The starting design was an antibody Fv directed at an antibiotic biosynthesis monooxygenase from Rahnella.

Target sequence: MEIRVVATIVAKREFRAKVTEALLDVIEPSRQEVGCLQYELHQDLDTDGTFVFYERWGSEDALNQHNKTEHFQHFAKSLEGKLEELTIRRLKSLA

Starting design: VH: QITLKESGPTLVKPTQTLTLTCTFSGFSKKSTELIDSWIRQPPGKALEWLASIDGRDKKYYNPSLKSRLTVTKDTSKNQVVLTMTNMDPVDTATYYCARWFLSALNYWGQGTLVTVSS VL: DIQMTQSPSSLSTSVGDRVTITCRASQDVDTNVAWYQQKPGKAPKLLIYDAKMLDSGVASRFSGSGSGTDFTFTISSLQPEDVATYFCQQDKNGLYTFGQGTKLEIK

Here is the predicted structure of the unmutated complex.
């Protein structure tokens, strides 16, 4: 079953540039994973420093493997202490 | 700087209730991806997991101790609180708080020794 | 309830030797196993997560392997600073259990 993911990331003001760089850097390695169907980064139009990932994964196992990759773990470690908020929603499509 | 610190009494009498607080600093104020745990270690013995609370406020308890444990969190103070009822001398241990962030229990407090004796 | 049986309980060996510690889970835990180092009077330190992944800043002489029920932790060449107690831990389904520990000493 495909899993959709929406992740909201709010950077601390002093770390917006560093967080943006980390967010952009994780995209291409993630897109190369076998189970990755879609992996897009968006910036909130109304709130500086608020970013949204929209992701599609072929299965729950594919998403679990993504979370264990070196590039994701490196990305996650690079964000420590730099965020106001991190919210991840795993979604089943209804329509 | 990311830190965890346990606070609470170091001496408790049998039958009393223990309340321990873990205070976090240097972490994001809101995250669904954090899991906060309490683990204890009797002197010279193995680690024993007690309870966890995740970023969505779901609570997990060691089944053998569940009737004695309550874990809660106060996000506004960046604190997680453990309450353990009916303390006994066998509960003498170092109590740790620890935080899982995205991979494993990456962050541990220094621990606090709680002695249960009359 | 998933039990972790760790072996051996203690081990005494020489600097430079290869050290192997094993854990067996009572049920299939996939790769949801971590390994911790604990020195006297200190909190545990994470070394390995997800059975084989080395935590950031951990020396490459440490490694892990296994899936399902049988897991192995290895120090390829023992160093004096590796004297500690080592614990495995499973975290499948949000319930944690630890092995009883392996105390590692230098001869």
């Amino acid at each position: 079953m495909e899993i959709r993911v929406v992740a909201t990331i709010v950077a601390k003001r002093e770390f917006r540039a560093k967080v943006t760089e980390a967010l952009l850097d994780v995209i291409e390695p993630s897109r190369q994973e076998v189970g990755c169907l879609q992996y897009e980064l968006h910036q909130d139009l109304d709130t500086d420093g608020t970013f949204v990932f929209y992701e599609r994964w072929g299965s729950e196992d594919a998403l679990n493997q993504h979370n264990k990759t070196e590039h994701f773990q490196h990305f996650a470690k690079s964000l420590e202490g730099k965020l106001e908020e991190l919210t991840i929603r795993r979604l089943k499509s209804l329509a | 700087q990311i830190t965890l610190k346990e606070s609470g009494p170091t001496l408790v009498k049998p039958t009393q209730t223990l309340t321990l607080t873990c205070t976090f600093s240097g972490f994001s104020k809101k995250s669904t991806e954090l899991i906060d745990s309490w683990i204890r270690q009797p002197p010279g013995k193995a680690l024993e997991w007690l309870a966890s609370i995740d970023g969505r406020d779901k609570k997990y308890y060691n089944p053998s101790l569940k009737s004695r444990l309550t874990v809660t969190k106060d996000t506004s103070k960046n604190q997680v609180v453990l309450t353990m009822t009916n303390m006994d001398p066998v509960d003498t241990a170092t109590y740790y708080c620890a935080r899982w962030f995205l991979s494993a229990l990456n962050y541990w407090g220094q621990g606090t020794l709680v002695t249960v004796s009359s | 309830d998933i039990q972790m049986t760790q072996s051996p309980s203690s081990l005494s060996t020489s600097v430079g030797d290869r050290v192997t510690i094993t854990c067996r889970a009572s049920q299939d835990v996939d790769t949801n196993v971590a390994w911790y180092q604990q020195k006297p009077g200190k909190a545990p330190k994470l070394l390995i997560y997800d059975a084989k992944m080395l935590d950031s800043g951990v020396a490459s002489r440490f490694s892990g392997s296994g899936s399902g029920t049988d897991f192995t932790f290895t120090i390829s060449s023992l160093q004096p600073e590796d004297v500690a107690t080592y614990f495995c831990q499973q975290d499948k389904n949000g319930l944690y259990t630890f092995g009883q520990g392996t105390k590692l000493e230098i001869k």

Residues are numbered sequentially along each chain. The heavy chain's CDR-H1 lay along target strand E84 to I88, pairing backbone with backbone, while CDR-H3 rested against target A76, E80 and L86. The light chain faced target K68, Q73 and K77. All structures, and all verdicts on whether binding rose, fell or held, were computed rather than measured.

## Variant 1

Heavy K30->Y left predicted affinity about the same, and the parent sequence was kept. Tyrosine gave up the salt bridge to target E85 but still lay against it and kept the backbone hydrogen bond to target L86. The charge therefore appeared dispensable.

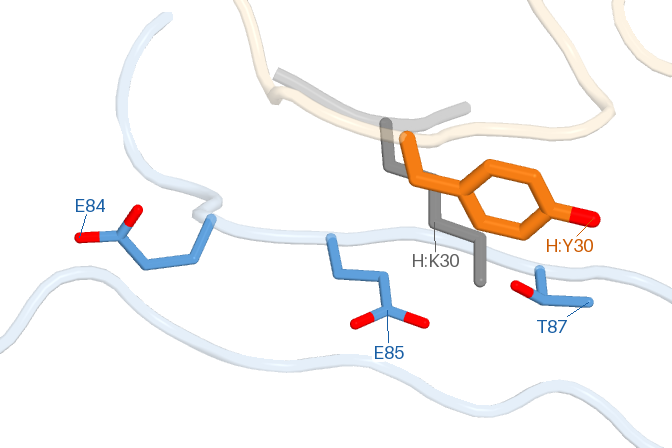
Heavy K30->Y, with the old side chain gray, the new one orange, and target E84, E85 and T87 blue. Only one of the repeated predictions is pictured each time, with dashes for its possible hydrogen bonds; the description keeps to bonds found in a majority of the models.

## Variant 2

Heavy T32->R with light Y49->F ranked far lower. The threonine had touched target T87 and bonded to the backbone on either side, at L86 and I88, while the tyrosine had leaned on target Q73. The variant could not be placed reliably. Arginine may have crowded the strand, though neither substitution was isolated.

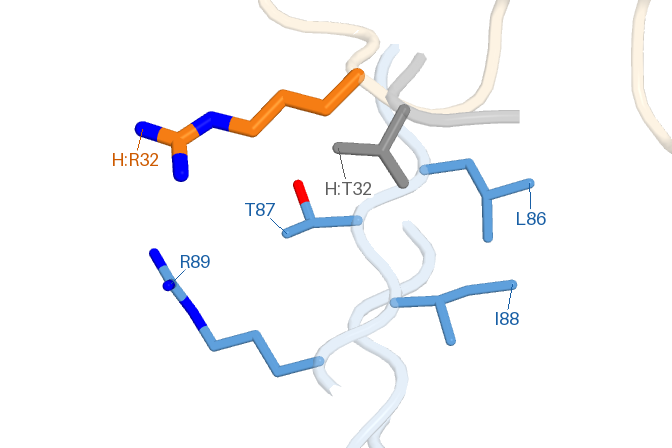
Heavy T32->R beside target L86, T87, I88 and R89.

## Variant 3

Heavy S31->G with light Y49->A was strongly disfavored by the calculation, and no dependable complex emerged. The serine had only grazed target L86. Glycine could have loosened CDR-H1, or alanine could have left too little side chain to reach target Q73.

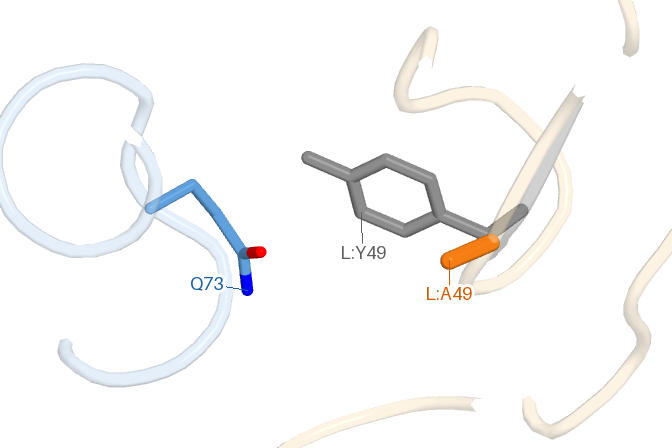
Light Y49->A beside target Q73.

## Variant 4

Heavy F101->L with heavy L102->D came out far behind in the prediction, its placement uncertain. In the parent sequence, heavy F101 covered target E80 and L86, and heavy L102 met target A76. Removing a ring while introducing a charge plausibly disrupted this largely nonpolar contact.

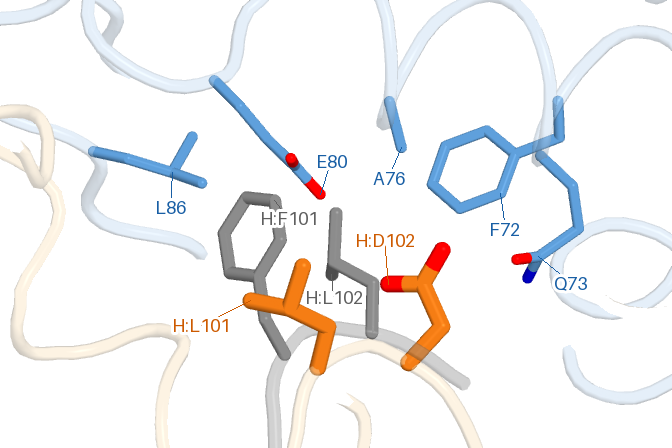
Heavy F101->L and L102->D laid onto the parent's pose, near target F72, Q73, A76, E80 and L86.

## Variant 5

Heavy F101->L alone made the modelled interaction much weaker, again without a trustworthy pose. This substitution was thus sufficient for a large loss, leaving the effect of the previous aspartate unknown. Although hydrophobic, leucine probably could not match the ring's reach across target E80 and L86.

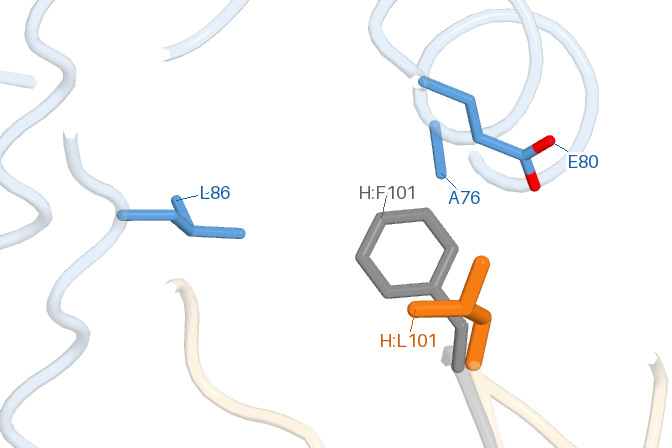
Heavy F101->L laid onto the parent's pose, near target A76, E80 and L86.

## Variant 6

With heavy T32->V and light D55->L, predicted affinity was far lower and the binding mode unresolved. Valine resembles threonine in shape but lacks the hydroxyl that bonded to the backbone of target I88. Leucine cannot reproduce the aspartate's salt bridge to target K77. Either loss could have contributed.

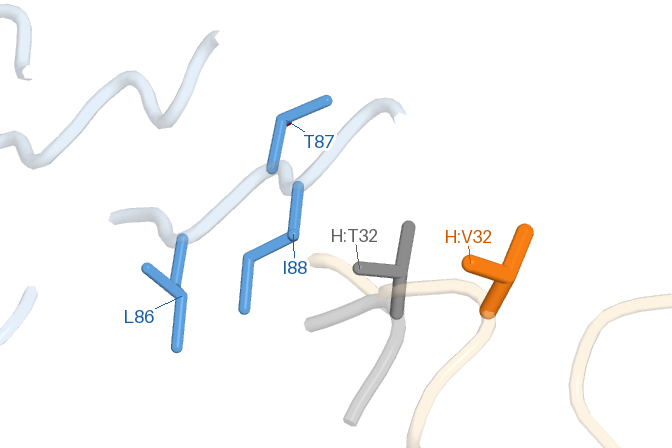
Heavy T32->V beside target L86, T87 and I88.

## Variant 7

Heavy T32->A with heavy N106->T ranked far lower and gave no reliable structure. The asparagine had made no consistent target contact, so suspicion fell on losing the threonine's contacts with target T87 and I88. An indirect effect on CDR-H3 remained possible.

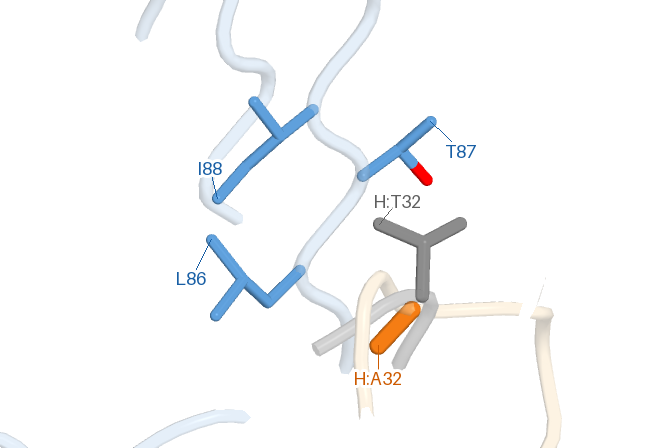
Heavy T32->A beside target L86, T87 and I88.

## Variant 8

Heavy T32->W with light Y49->N was heavily disfavored by the calculation. Tryptophan may have been too bulky for threonine's place against the target strand, while asparagine removed the ring next to target Q73. The pose was uncertain, and the two effects could not be separated.

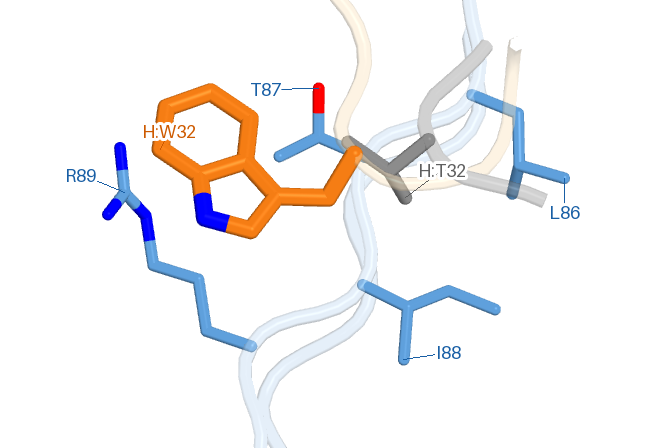
Heavy T32->W beside target L86, T87, I88 and R89.

## Variant 9

Heavy S28->T with light Y96->W came out ahead in the prediction and became the parent sequence. Serine had touched target L83, and threonine, with its extra methyl group, also reached target E85. Neither residue at light position 96 made steady target contact, but light M53 newly settled against target E70. The added packing may explain the gain, which could not be assigned to either substitution alone.

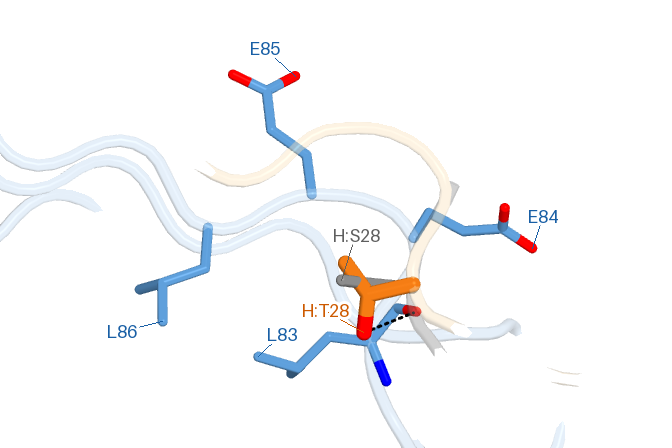
Heavy S28->T beside target L83, E84, E85 and L86.

## Variant 10

Heavy K30->T weakened the modelled interaction. In the new parent sequence, lysine lay along target E85 and made backbone hydrogen bonds to target E84 and L86, whereas threonine only brushed target L86 and T87. Given the earlier tolerance of tyrosine, a side chain long enough to rest on target E85 seemed to help hold the backbones together.

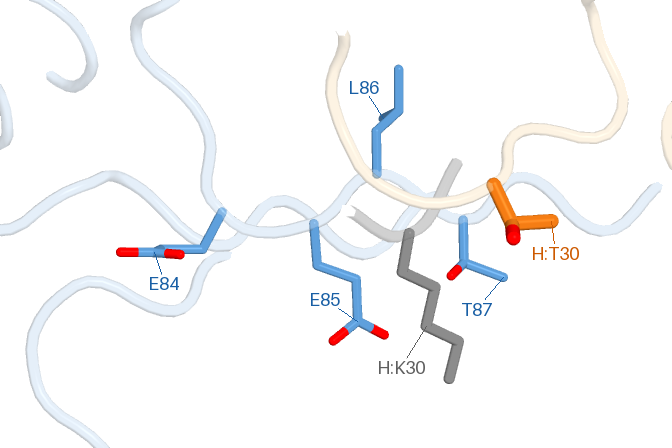
Heavy K30->T beside target E84, E85, L86 and T87.

## Variant 11

Heavy S31->T with light M53->D ranked lower. Threonine preserved the serine's packing and hydrogen bond with target L86. Aspartate lost the methionine's contact with target E70 and scarcely reached target K68. Placing an acid near target E70 was the likelier cause, although it was not tested alone.

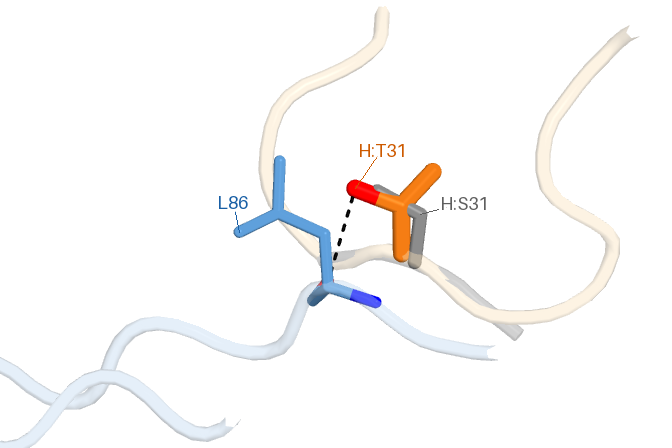
Heavy S31->T beside target L86.

## Variant 12

Light M53->H came out about level in the prediction and was not adopted. Histidine kept the contact with target E70 and added a hydrogen bond to the backbone of target K68. Maintaining the packing appeared to matter more than gaining that bond.

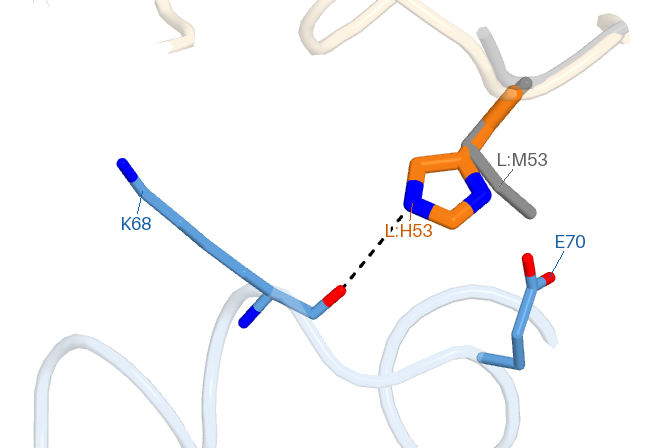
Light M53->H beside target K68 and E70.

## Variant 13

Light N32->F lowered predicted affinity. Asparagine had made only glancing contact with target K68, whereas phenylalanine pressed against it, so the contacts did not explain the loss. A nonpolar ring may be a poor neighbor for the lysine's charged tip.

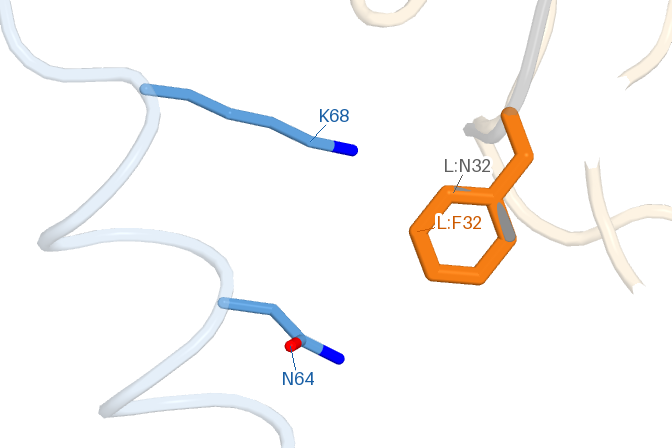
Light N32->F near target N64 and K68, with the parent laid onto the variant's pose.

## Variant 14

Heavy T32->L fell far behind in the prediction and yielded no credible pose. This substitution isolated the position's sensitivity. Leucine, like every replacement tried there, lacked threonine's hydroxyl, suggesting that its hydrogen bond to the backbone of target I88 helped anchor the loop.

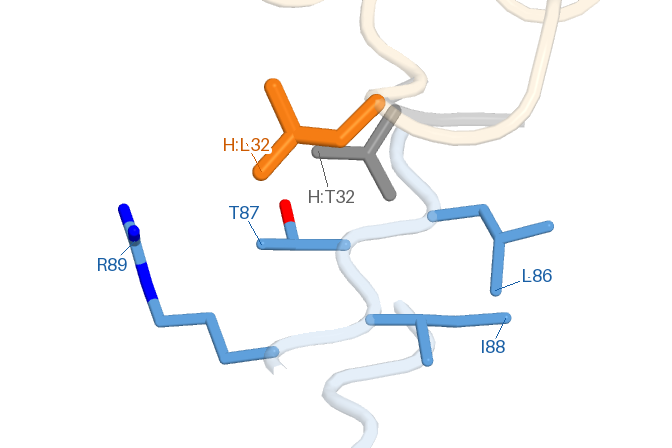
Heavy T32->L beside target L86, T87, I88 and R89.

## Variant 15

Heavy L34->V strengthened the modelled interaction and was carried forward. Neither side chain consistently touched the target, and hydrogen bonds from heavy S31 to target L86 and from light T31 to target K68 disappeared. The contacts did not account for the gain, which may have reflected how the loop sat on its own domain.

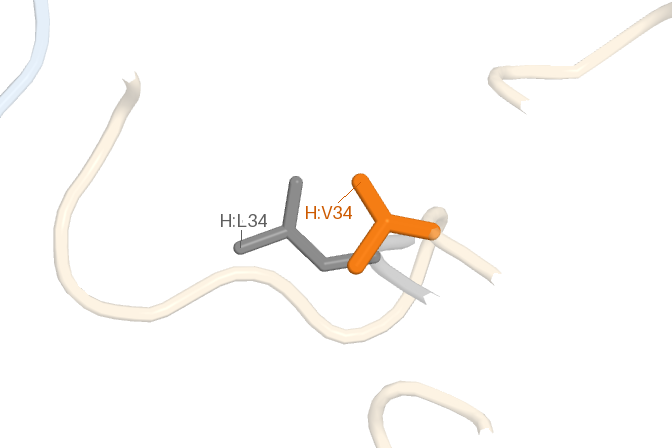
Heavy L34->V, with no target residue near enough to be drawn.

## Variant 16

Heavy K30->Y with light N32->E ranked far lower. Tyrosine contacted target E85 and T87 and kept the backbone bond to target L86, but not that to target E84. Glutamate turned a hydrogen bond with target K68 into a salt bridge, while heavy R56 lost its bond to target I88. Poorer pairing along the strand may have outweighed the new charge pair, but neither substitution could be singled out, since tyrosine had been neutral in an earlier parent sequence.

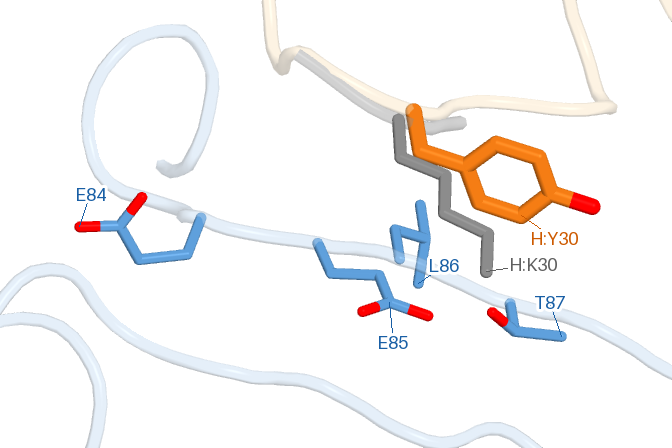
Heavy K30->Y beside target E84, E85, L86 and T87.

## Variant 17

Heavy S103->Q with light Y49->N was favored by the calculation, and both were retained. Heavy position 103 still bonded to target Q73, now through its backbone, and asparagine replaced the tyrosine's packing on that residue with a hydrogen bond. Heavy T28 gained contact with target E84 and a bond to the backbone of target L83, and heavy S31 regained its bond to target L86. Heavy F101 and L102 lost contact with target A76 and F72, respectively. Better hydrogen bonding may explain the joint gain, which also pointed to tryptophan as the likelier problem in variant 8.

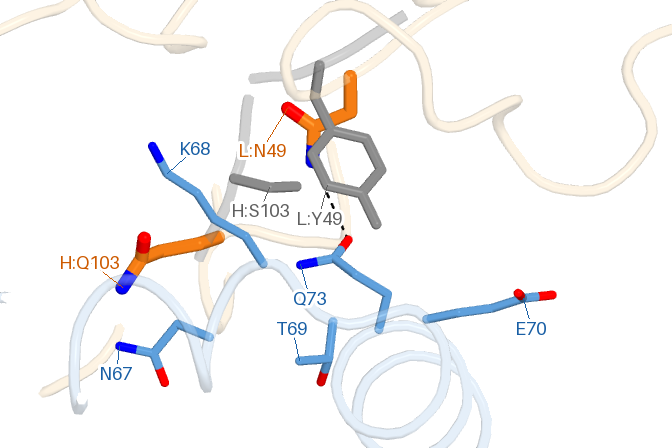
Light Y49->N and heavy S103->Q near target K68, E70 and Q73.

## Final design and target preferences

Variant 17 was the best overall, with predicted affinity far higher than that of the start. It carried heavy S28->T, L34->V and S103->Q, and light Y49->N and Y96->W.

Final design: VH: QITLKESGPTLVKPTQTLTLTCTFSGFTKKSTEVIDSWIRQPPGKALEWLASIDGRDKKYYNPSLKSRLTVTKDTSKNQVVLTMTNMDPVDTATYYCARWFLQALNYWGQGTLVTVSS VL: DIQMTQSPSSLSTSVGDRVTITCRASQDVDTNVAWYQQKPGKAPKLLINDAKMLDSGVASRFSGSGSGTDFTFTISSLQPEDVATYFCQQDKNGLWTFGQGTKLEIK

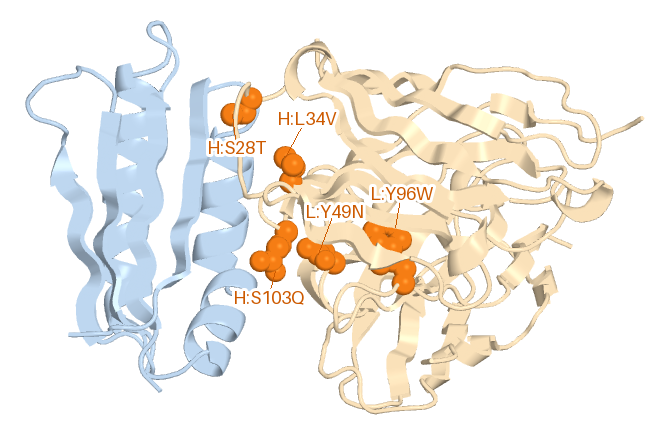
The final complex, with the target pale blue, the binder pale orange and side chains that differ from the start as orange spheres.

The predictions favored a binder whose CDR-H1 paired with target strand E84 to I88, with threonine at heavy position 32 and a long side chain, not necessarily charged, at heavy position 30. They also favored an aromatic ring at heavy position 101 against target L86, beside the nonpolar heavy L102. In the best model, light D30, T31, N32 and D50 surrounded target K68 with acidic and polar groups, and light D55 paired with target K77. Either methionine or histidine at light position 53 suited target E70. Heavy T28 and the new hydrogen-bonding partners for target Q73 were supported only in paired substitutions, whereas the smaller heavy V34 helped on its own.

The clearest changes to avoid were replacing heavy T32, reducing heavy F101 to leucine, shortening heavy K30 to threonine and putting phenylalanine at light position 32. An acid at light position 53 was probably unfavorable too. An added contact or salt bridge did not by itself ensure higher predicted affinity.